Swapping side chains on a minibinder for a CheX-like phosphatase

The target was a chemotaxis phosphatase CheX-like domain-containing protein from the bacterial family Nocardioidaceae, and the sequence shown may be only one domain of it. CheX proteins are known for removing phosphate from the chemotaxis signalling protein CheY.

Target sequence: MTTYSAPDQALVHAAIEQVWGSMLFEAADPWPAGVPAEFETGLQAHIEIRGGWNGRLLLTCDSSVAAQIAGALLGMGPDETVDEPDVHDAVGEVLNVVGGSVKGAIGGSMTLGLPGIRASASPPSTEESLVVSWRGNPVHVQIVPDAVAS

The site was a mostly greasy surface with acidic residues around it. One target helix supplied Q18, V19, S22, M23 and L24, with F25 in the loop just after it. A72, L73 and L74 sat in another helical stretch, followed by the loop G75, M76, G77 and P78. D86, E93, V97 and S101 lay on helices too, with E80, D89 and A90 close by.

The binder was a minibinder of 67 residues, and it met the target with its first and third helices.

Starting sequence: MSEREAKYREIEEKVEEVEARHGDADAELRDEIRRIVEAARATSDPAERRRLMMEAAKKLYILLVRN

Modelled complex:
Amino acid sequence: MTTYSAPDQALVHAAIEQVWGSMLFEAADPWPAGVPAEFETGLQAHIEIRGGWNGRLLLTCDSSVAAQIAGALLGMGPDETVDEPDVHDAVGEVLNVVGGSVKGAIGGSMTLGLPGIRASASPPSTEESLVVSWRGNPVHVQIVPDAVAS
Amino acid sequence: MSEREAKYREIEEKVEEVEARHGDADAELRDEIRRIVEAARATSDPAERRRLMMEAAKKLYILLVRN
């Protein structure tokens, strides 16, 4: 069995930029260095990648940012409320598309799981996350390998 | 113009850009995206409209990365 290296952050960042541009018609810029990328309570989407490399992608953002992603995706105005299930579906689907892009770039016979959502998420550690800026808000993305040897 | 109509037009413009640059590439996918947007415009059911918009967004992404 051949194992592959984890996707690097540059590859994942490019996937995020492509998804934001293609689905939301907006830029996702690098988060400015030295600026805190914090929020109180948010939403985390996760999706598994299986095959030669095994791990997860995580996307975490403030609850209000998650609602904005859903609104932008669905063409809803700022005064329209997006119900929680629609927010979960939209954020999950955005990560599903990011995951598909990353999987395609890795290559090999890999499979992508279904996205899942965790509410009440805190901002992750920045050690292995990349952070993008969207509408002045941080969106954290993490590449988390499965614990193979630990 | 409403936020929804602006979004519909932007989707349609992206489809037209692909058609102009790439001719017959993914013509069936382009037509499917157009049909989904027309259905989203036509429905009065907000839940159906949201489902259609999600579908259009996913298919548009596929179209744009292939072309």

In the starting model, helix 1 of the binder ran along target F25 and the G75 to G77 loop, using E3, R4, K7, E10, I11 and K14. Helix 3 covered the rest: R50 and M53 near L74, M54 and K58 near E93, Y61 among Q18, V19, S22, M23 and V97, and L64 and V65 at S22 and Q18. L60 reached F25. Every structure here, and every verdict on whether a change helped, hurt or left binding alone, came from computation and not from the bench. Whether any of these designs really binds is unknown.

The first variant was R4A, on helix 1. It was predicted to boost binding by a large margin, and it became the template. R4 had made a salt bridge with target E80, while its backbone hydrogen-bonded to the backbone of target G75. A4 kept the backbone bond and lost the salt bridge. The contacts alone don't explain so large a gain; perhaps the long charged side chain was simply a poor fit beside the loop.

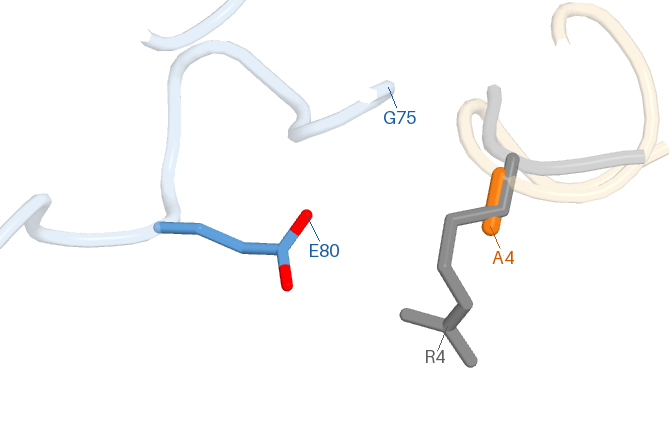
This close-up shows R4A near target G75 and E80, with the old side chain in gray, the new one in orange and the target's residues in blue. Here and below, any dashes link polar atoms that lie close in one sampled model; the text goes by what most predictions agree on, which may be fewer bonds.

Next came R49E, on helix 3. It was predicted to diminish binding severely, so the template stayed as it was. The side chain of R49 had hydrogen-bonded to the backbone of target L74. With E49 the model gave no placement worth trusting, so there were no new contacts to read. A likely reason is charge: the swap put a negative group on a side of the binder that faces several target acids.

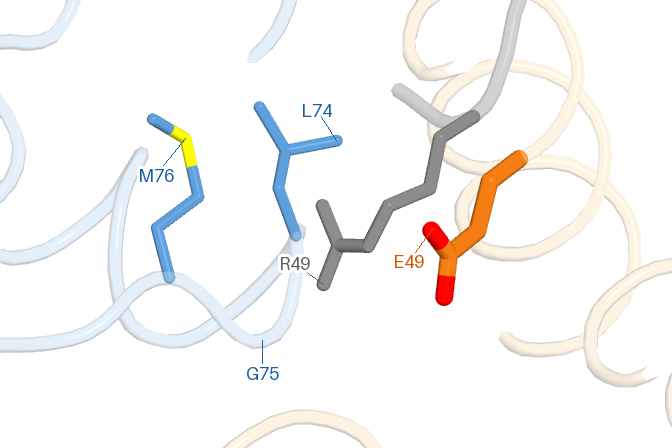
This close-up shows R49E with target L74, G75 and M76.

The next variant was A57S, in the middle of helix 3. It was predicted to destabilize the complex, and the template was kept. A57 had rested against target L73. S57 only grazed L73 and M23. The looser contact fits the result, but how much of the drop it accounts for is unclear.

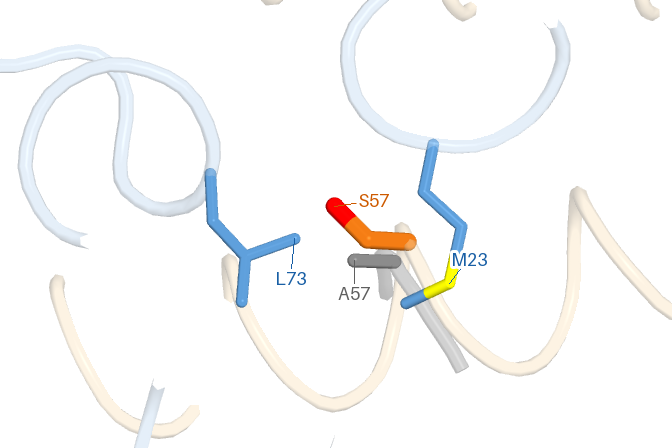
This close-up shows A57S with target M23 and L73.

Then came Y61H, one turn further along helix 3. It was predicted to boost binding, and it became the new template. Y61 had lain against target V19, S22, M23 and V97. H61 touched Q18, V19 and V97 and formed a hydrogen bond with S22, and elsewhere the binder's M54 picked up target D89. Histidine is smaller than tyrosine, yet still aromatic and polar, which may suit a pocket with both greasy and polar residues.

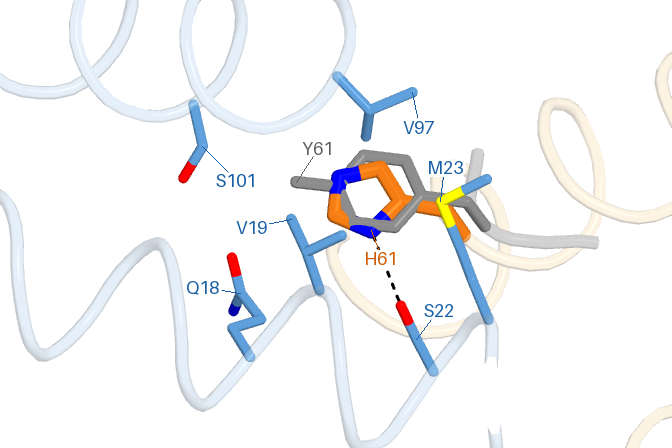
This close-up shows Y61H among target Q18, V19, S22, M23, V97 and S101.

K7L followed, on helix 1. It was predicted to diminish binding, and the template did not change. The side chain of K7 had hydrogen-bonded to the backbone of target M23 and A72 while lying along F25 and G75. L7 held on to F25 and G75 and added L74, but it could make no hydrogen bonds, and M54 let go of D89. The extra greasy contact apparently did not pay for the lost polar ones.

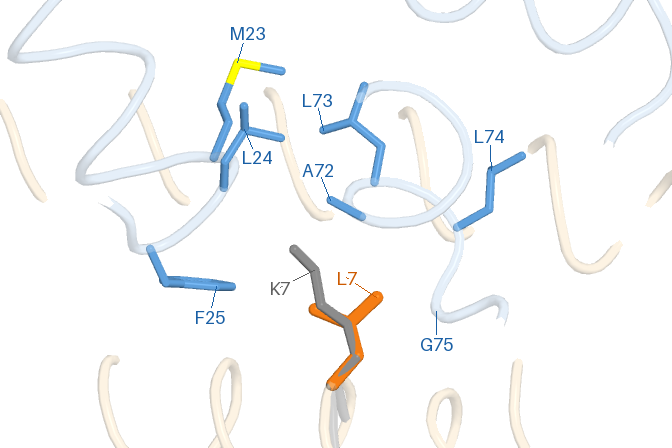
This close-up shows K7L with target M23, L24, F25, A72, L73, L74 and G75.

The next variant carried three swaps on helix 3, R49L + H61R + V65H. It was predicted to destabilize the complex badly, and the template stood. L49 found no steady partner in place of the bond to L74's backbone. R61 turned to target E93, N96 and V97, with a salt bridge to E93, but gave up Q18, V19 and the bond to S22. H65 left Q18 for V97 and G100, with a side-chain hydrogen bond to V97's backbone. Around them, the binder's R50 moved from L74 and D86 to M76, K58 traded its salt bridge with E93 for one with D89, and K14 reached S22. New polar contacts did not make up for the old arrangement, and the blame can't be divided among the three.

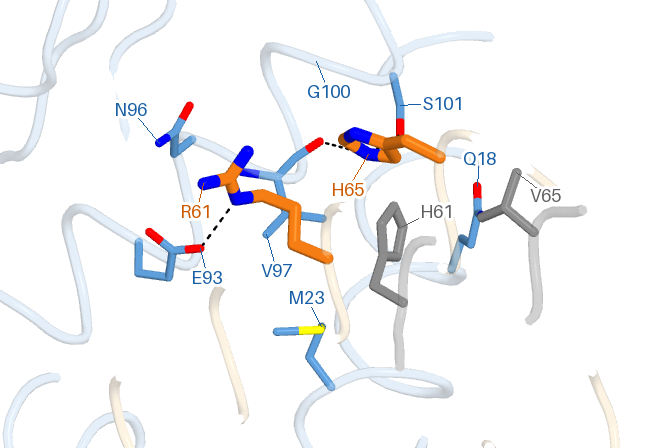
This close-up shows H61R and V65H with target Q18, M23, E93, N96, V97, G100 and S101.

A4Y + I11K was the next variant, with both swaps on helix 1. It was predicted to diminish binding severely, and the template was retained. A4 had offered its backbone to G75, and I11 had sat on target F25. Neither new residue had a trustworthy position in the model. A charged lysine is an awkward partner for F25, and a bulky tyrosine may crowd the loop, but the pair was tried only together.

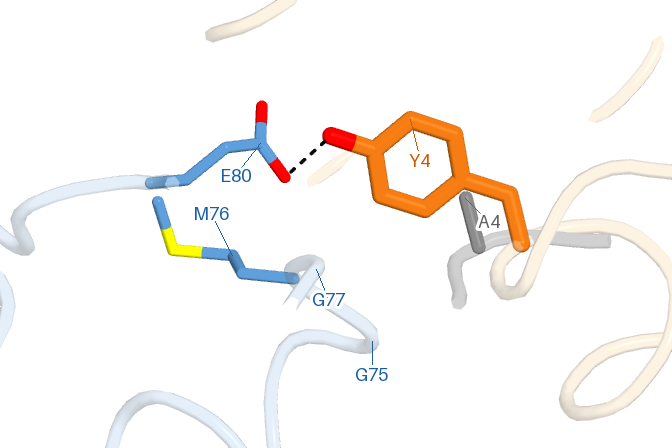
This close-up shows A4Y with target G75, M76, G77 and E80.

H61I came next. It was predicted to destabilize the complex by a wide margin, so H61 stayed in the template. H61 had touched target Q18, V19 and V97 and hydrogen-bonded to S22. I61 had no reliable placement. Isoleucine is greasy enough for the valines, but it has neither an aromatic ring nor a polar group to offer S22, which may be why it failed to substitute.

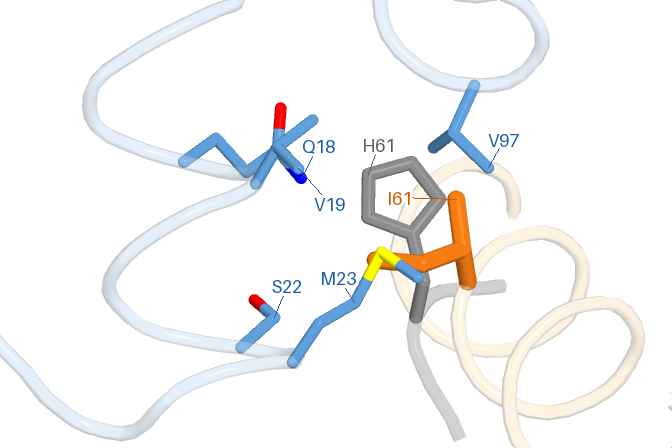
This close-up shows H61I with target Q18, V19, S22, M23 and V97.

The variant after that was E3I, near the start of helix 1. It was predicted to leave binding essentially unchanged, and the template was not replaced. E3 had lain against target M76 and G77, and I3 covered those two plus G75. A greasy side chain was evidently tolerated here, though the added contact bought nothing visible.

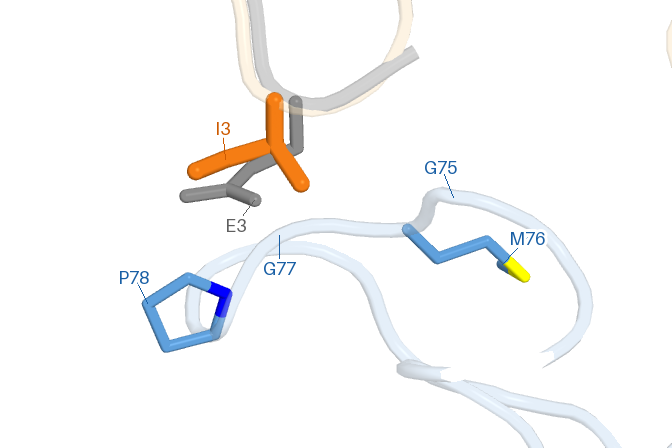
This close-up shows E3I with target G75, M76, G77 and P78.

L64I, near the end of helix 3, was next. Predicted binding held level, and L64 remained in the template. Both residues met target S22 in the same way. Leucine and isoleucine have the same size and greasiness, so a flat result is no surprise.

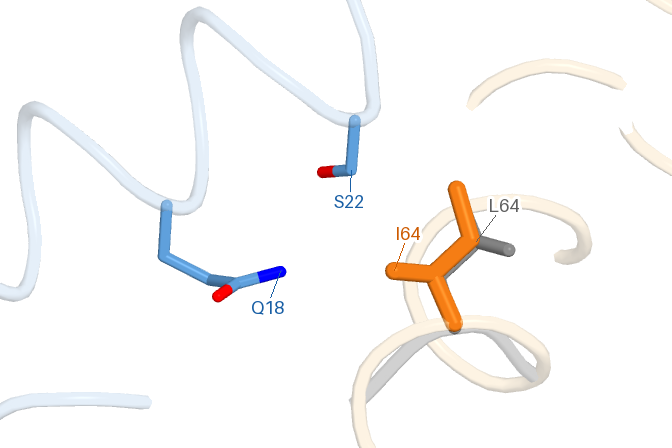
This close-up shows L64I with target Q18 and S22.

Then came E3Y + R50L, one swap on each helix. The pair was predicted to stabilize the complex, and it became the new template. Y3 kept E3's contacts with target M76 and G77 and added P78. L50 still touched L74 and D86 but lost R50's salt bridge with D86. Nearby, A57 gained M23, H61 gained contact with S22, and K58 shifted from E93 towards V97, while M54 let go of L73 and A90. A broad aromatic ring suits a loop with methionine and proline, but the two swaps were not separated, so neither can claim the gain.

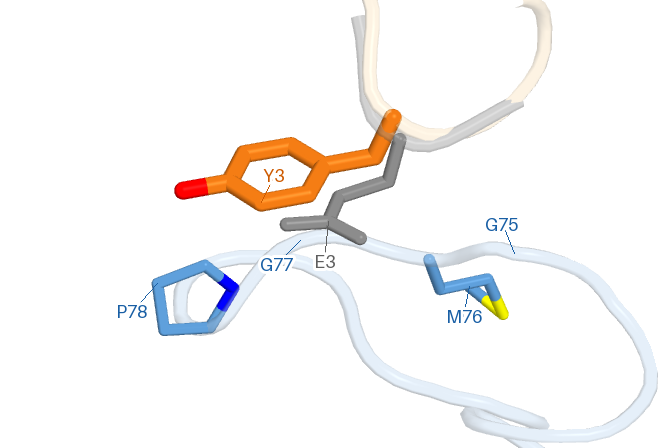
This close-up shows E3Y with target G75, M76, G77 and P78.

A57S was then tried again, on this newer template. This time it was predicted to neither help nor hurt, and A57 was kept. Both A57 and S57 touched target M23, and the binder's R49 added contact with L74. Serine is only slightly larger than alanine, and with the contact preserved there was little to lose. The cost seen earlier seems to have depended on the surrounding design.

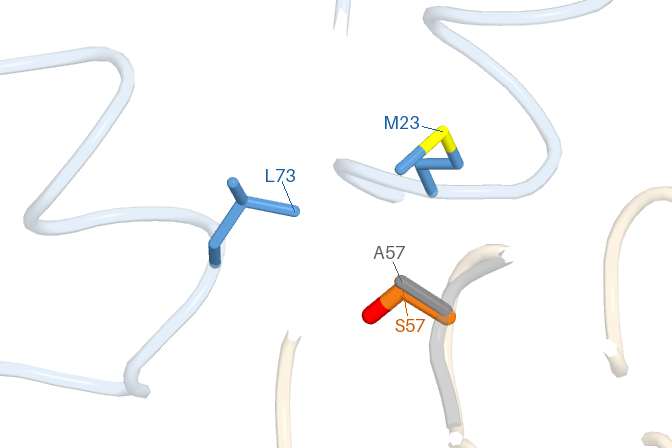
This close-up shows A57S on the newer template, with target M23 and L73.

The next variant was M53S + K58Q, both on helix 3. It was predicted to diminish binding, and the template was left alone. On paper little moved: S53 still touched target L74, Q58 still touched V97, and M54 regained A90. What changed was chemistry, since serine offers L74 far less greasy surface than methionine, and glutamine lacks lysine's positive charge in an acidic neighbourhood. Either loss could matter, and the pair doesn't say which.

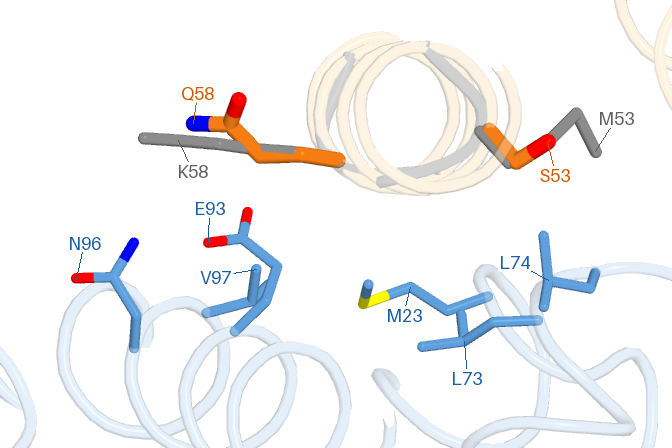
This close-up shows K58Q and M53S with target M23, L73, L74, E93, N96 and V97.

E10L + L50K + M54T followed, with one swap on helix 1 and two on helix 3. It was predicted to boost binding, and all three went into the template. L10 stayed on target F25, as E10 had. K50 kept L74 and D86, added M76 and formed a salt bridge with D86. T54 kept E93 but dropped D89. Elsewhere, K7's side chain gained a hydrogen bond to L73's backbone, H61 gained one with S101, and K58 lost V97. Leucine against phenylalanine and lysine against aspartate are both sensible matches, though the credit belongs to the set.

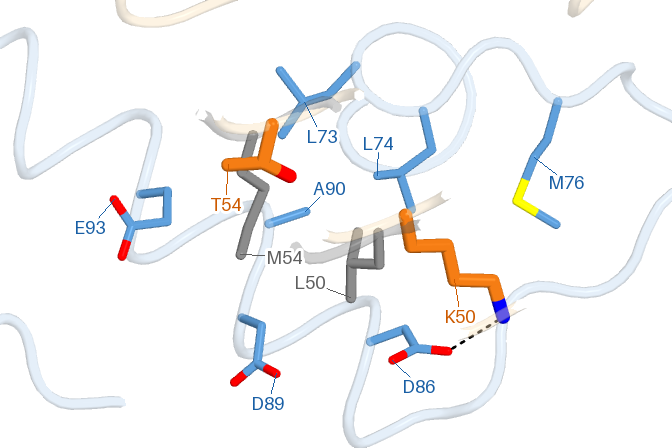
This close-up shows L50K and M54T with target L73, L74, M76, D86, D89, A90 and E93.

The next variant, H61Y, put the original tyrosine back. It was predicted to diminish binding severely, so histidine stayed in the template. Y61 touched the same target residues, Q18, V19, S22 and V97, and kept the hydrogen bond with S101. It lost the one with S22, and R49's bond to L74's backbone disappeared as well. Tyrosine's greater bulk may have disturbed the fit, although the contacts only partly account for so large a drop.

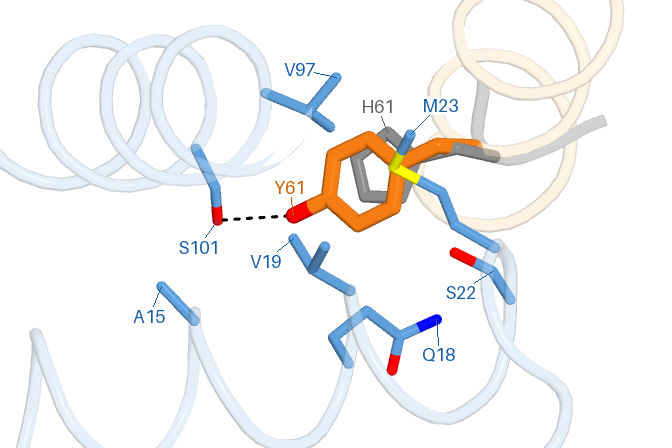
This close-up shows H61Y with target A15, Q18, V19, S22, M23, V97 and S101.

I11V + A57G came next, one swap per helix. It was predicted to destabilize the complex strongly, and the template held. I11 had sat on target F25 and A57 on M23, and neither V11 nor G57 could be placed with any confidence. Both swaps trimmed greasy surface, and glycine also tends to loosen a helix, but the pair can't show which did the harm.

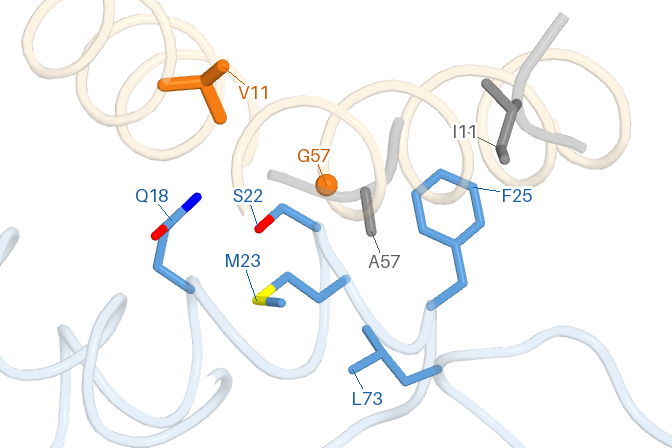
This close-up shows A57G and I11V with target Q18, S22, M23, F25 and L73.

Then came A57V + H61E + V65Q, all on helix 3. It was predicted to diminish binding severely, and the template was unchanged. The swaps replaced A57 at target M23, H61 at its Q18, V19, S22, V97 and S101 cluster, and V65 at Q18. None of the new side chains had a dependable position. E61 would put a negative charge where a neutral aromatic ring had served, a plausible problem, but the three were not tested apart.

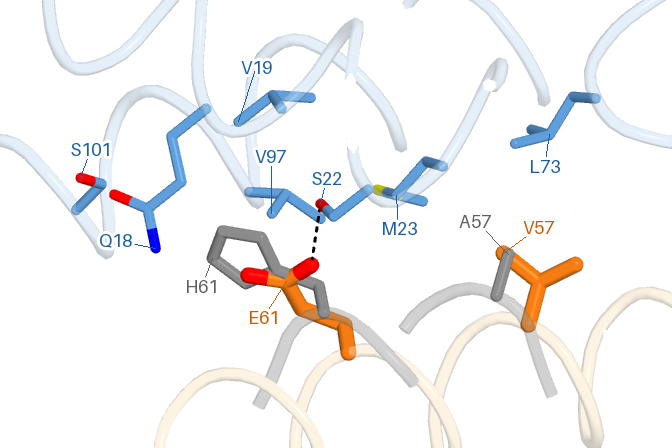
This close-up shows H61E and A57V with target Q18, V19, S22, M23, L73, V97 and S101.

So the best design was the template that came out of E10L + L50K + M54T. Compared with the start it carried E3Y, R4A, E10L, R50K, M54T and Y61H, and it was predicted to bind far better.

Best design: MSYAEAKYRLIEEKVEEVEARHGDADAELRDEIRRIVEAARATSDPAERKRLMTEAAKKLHILLVRN

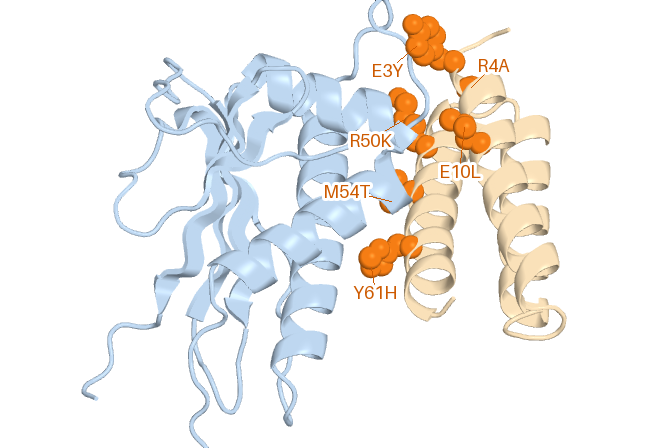
The whole complex is shown with the target in pale blue, the binder in pale orange and the side chains that differ from the start as orange spheres.

What, then, did the predictions favor against this target? On helix 1, they favored a greasy face for F25, with I11 and L10 against it, and a lysine at 7 whose side chain could reach the backbone around M23, A72 and L73. Leucine at 7 was a poor trade. Alanine at 4, next to G75, did much better than arginine. Position 3 was forgiving, and tyrosine there came with a gain, though not by itself.

On helix 3, position 61 was the most sensitive spot. Histidine, aromatic and polar at once, was favored among Q18, V19, S22, V97 and S101; tyrosine and isoleucine each fared worse alone, and arginine and glutamate did so in company. Position 49 called for arginine to hold L74's backbone, and glutamate there was costly. Position 50 sat by D86, where lysine belonged to the best set, though leucine had also been part of an improvement. Position 57 wanted something small: alanine was the safe choice, and serine ranged from neutral to harmful. Leucine or isoleucine served equally at 64. Keeping M53, K58 and V65 looked prudent, but they were only tested alongside other swaps.

The things to avoid were negative charge on the helix 3 face near the target's acids, and giving up hydrogen bonds to its backbone for a little more grease.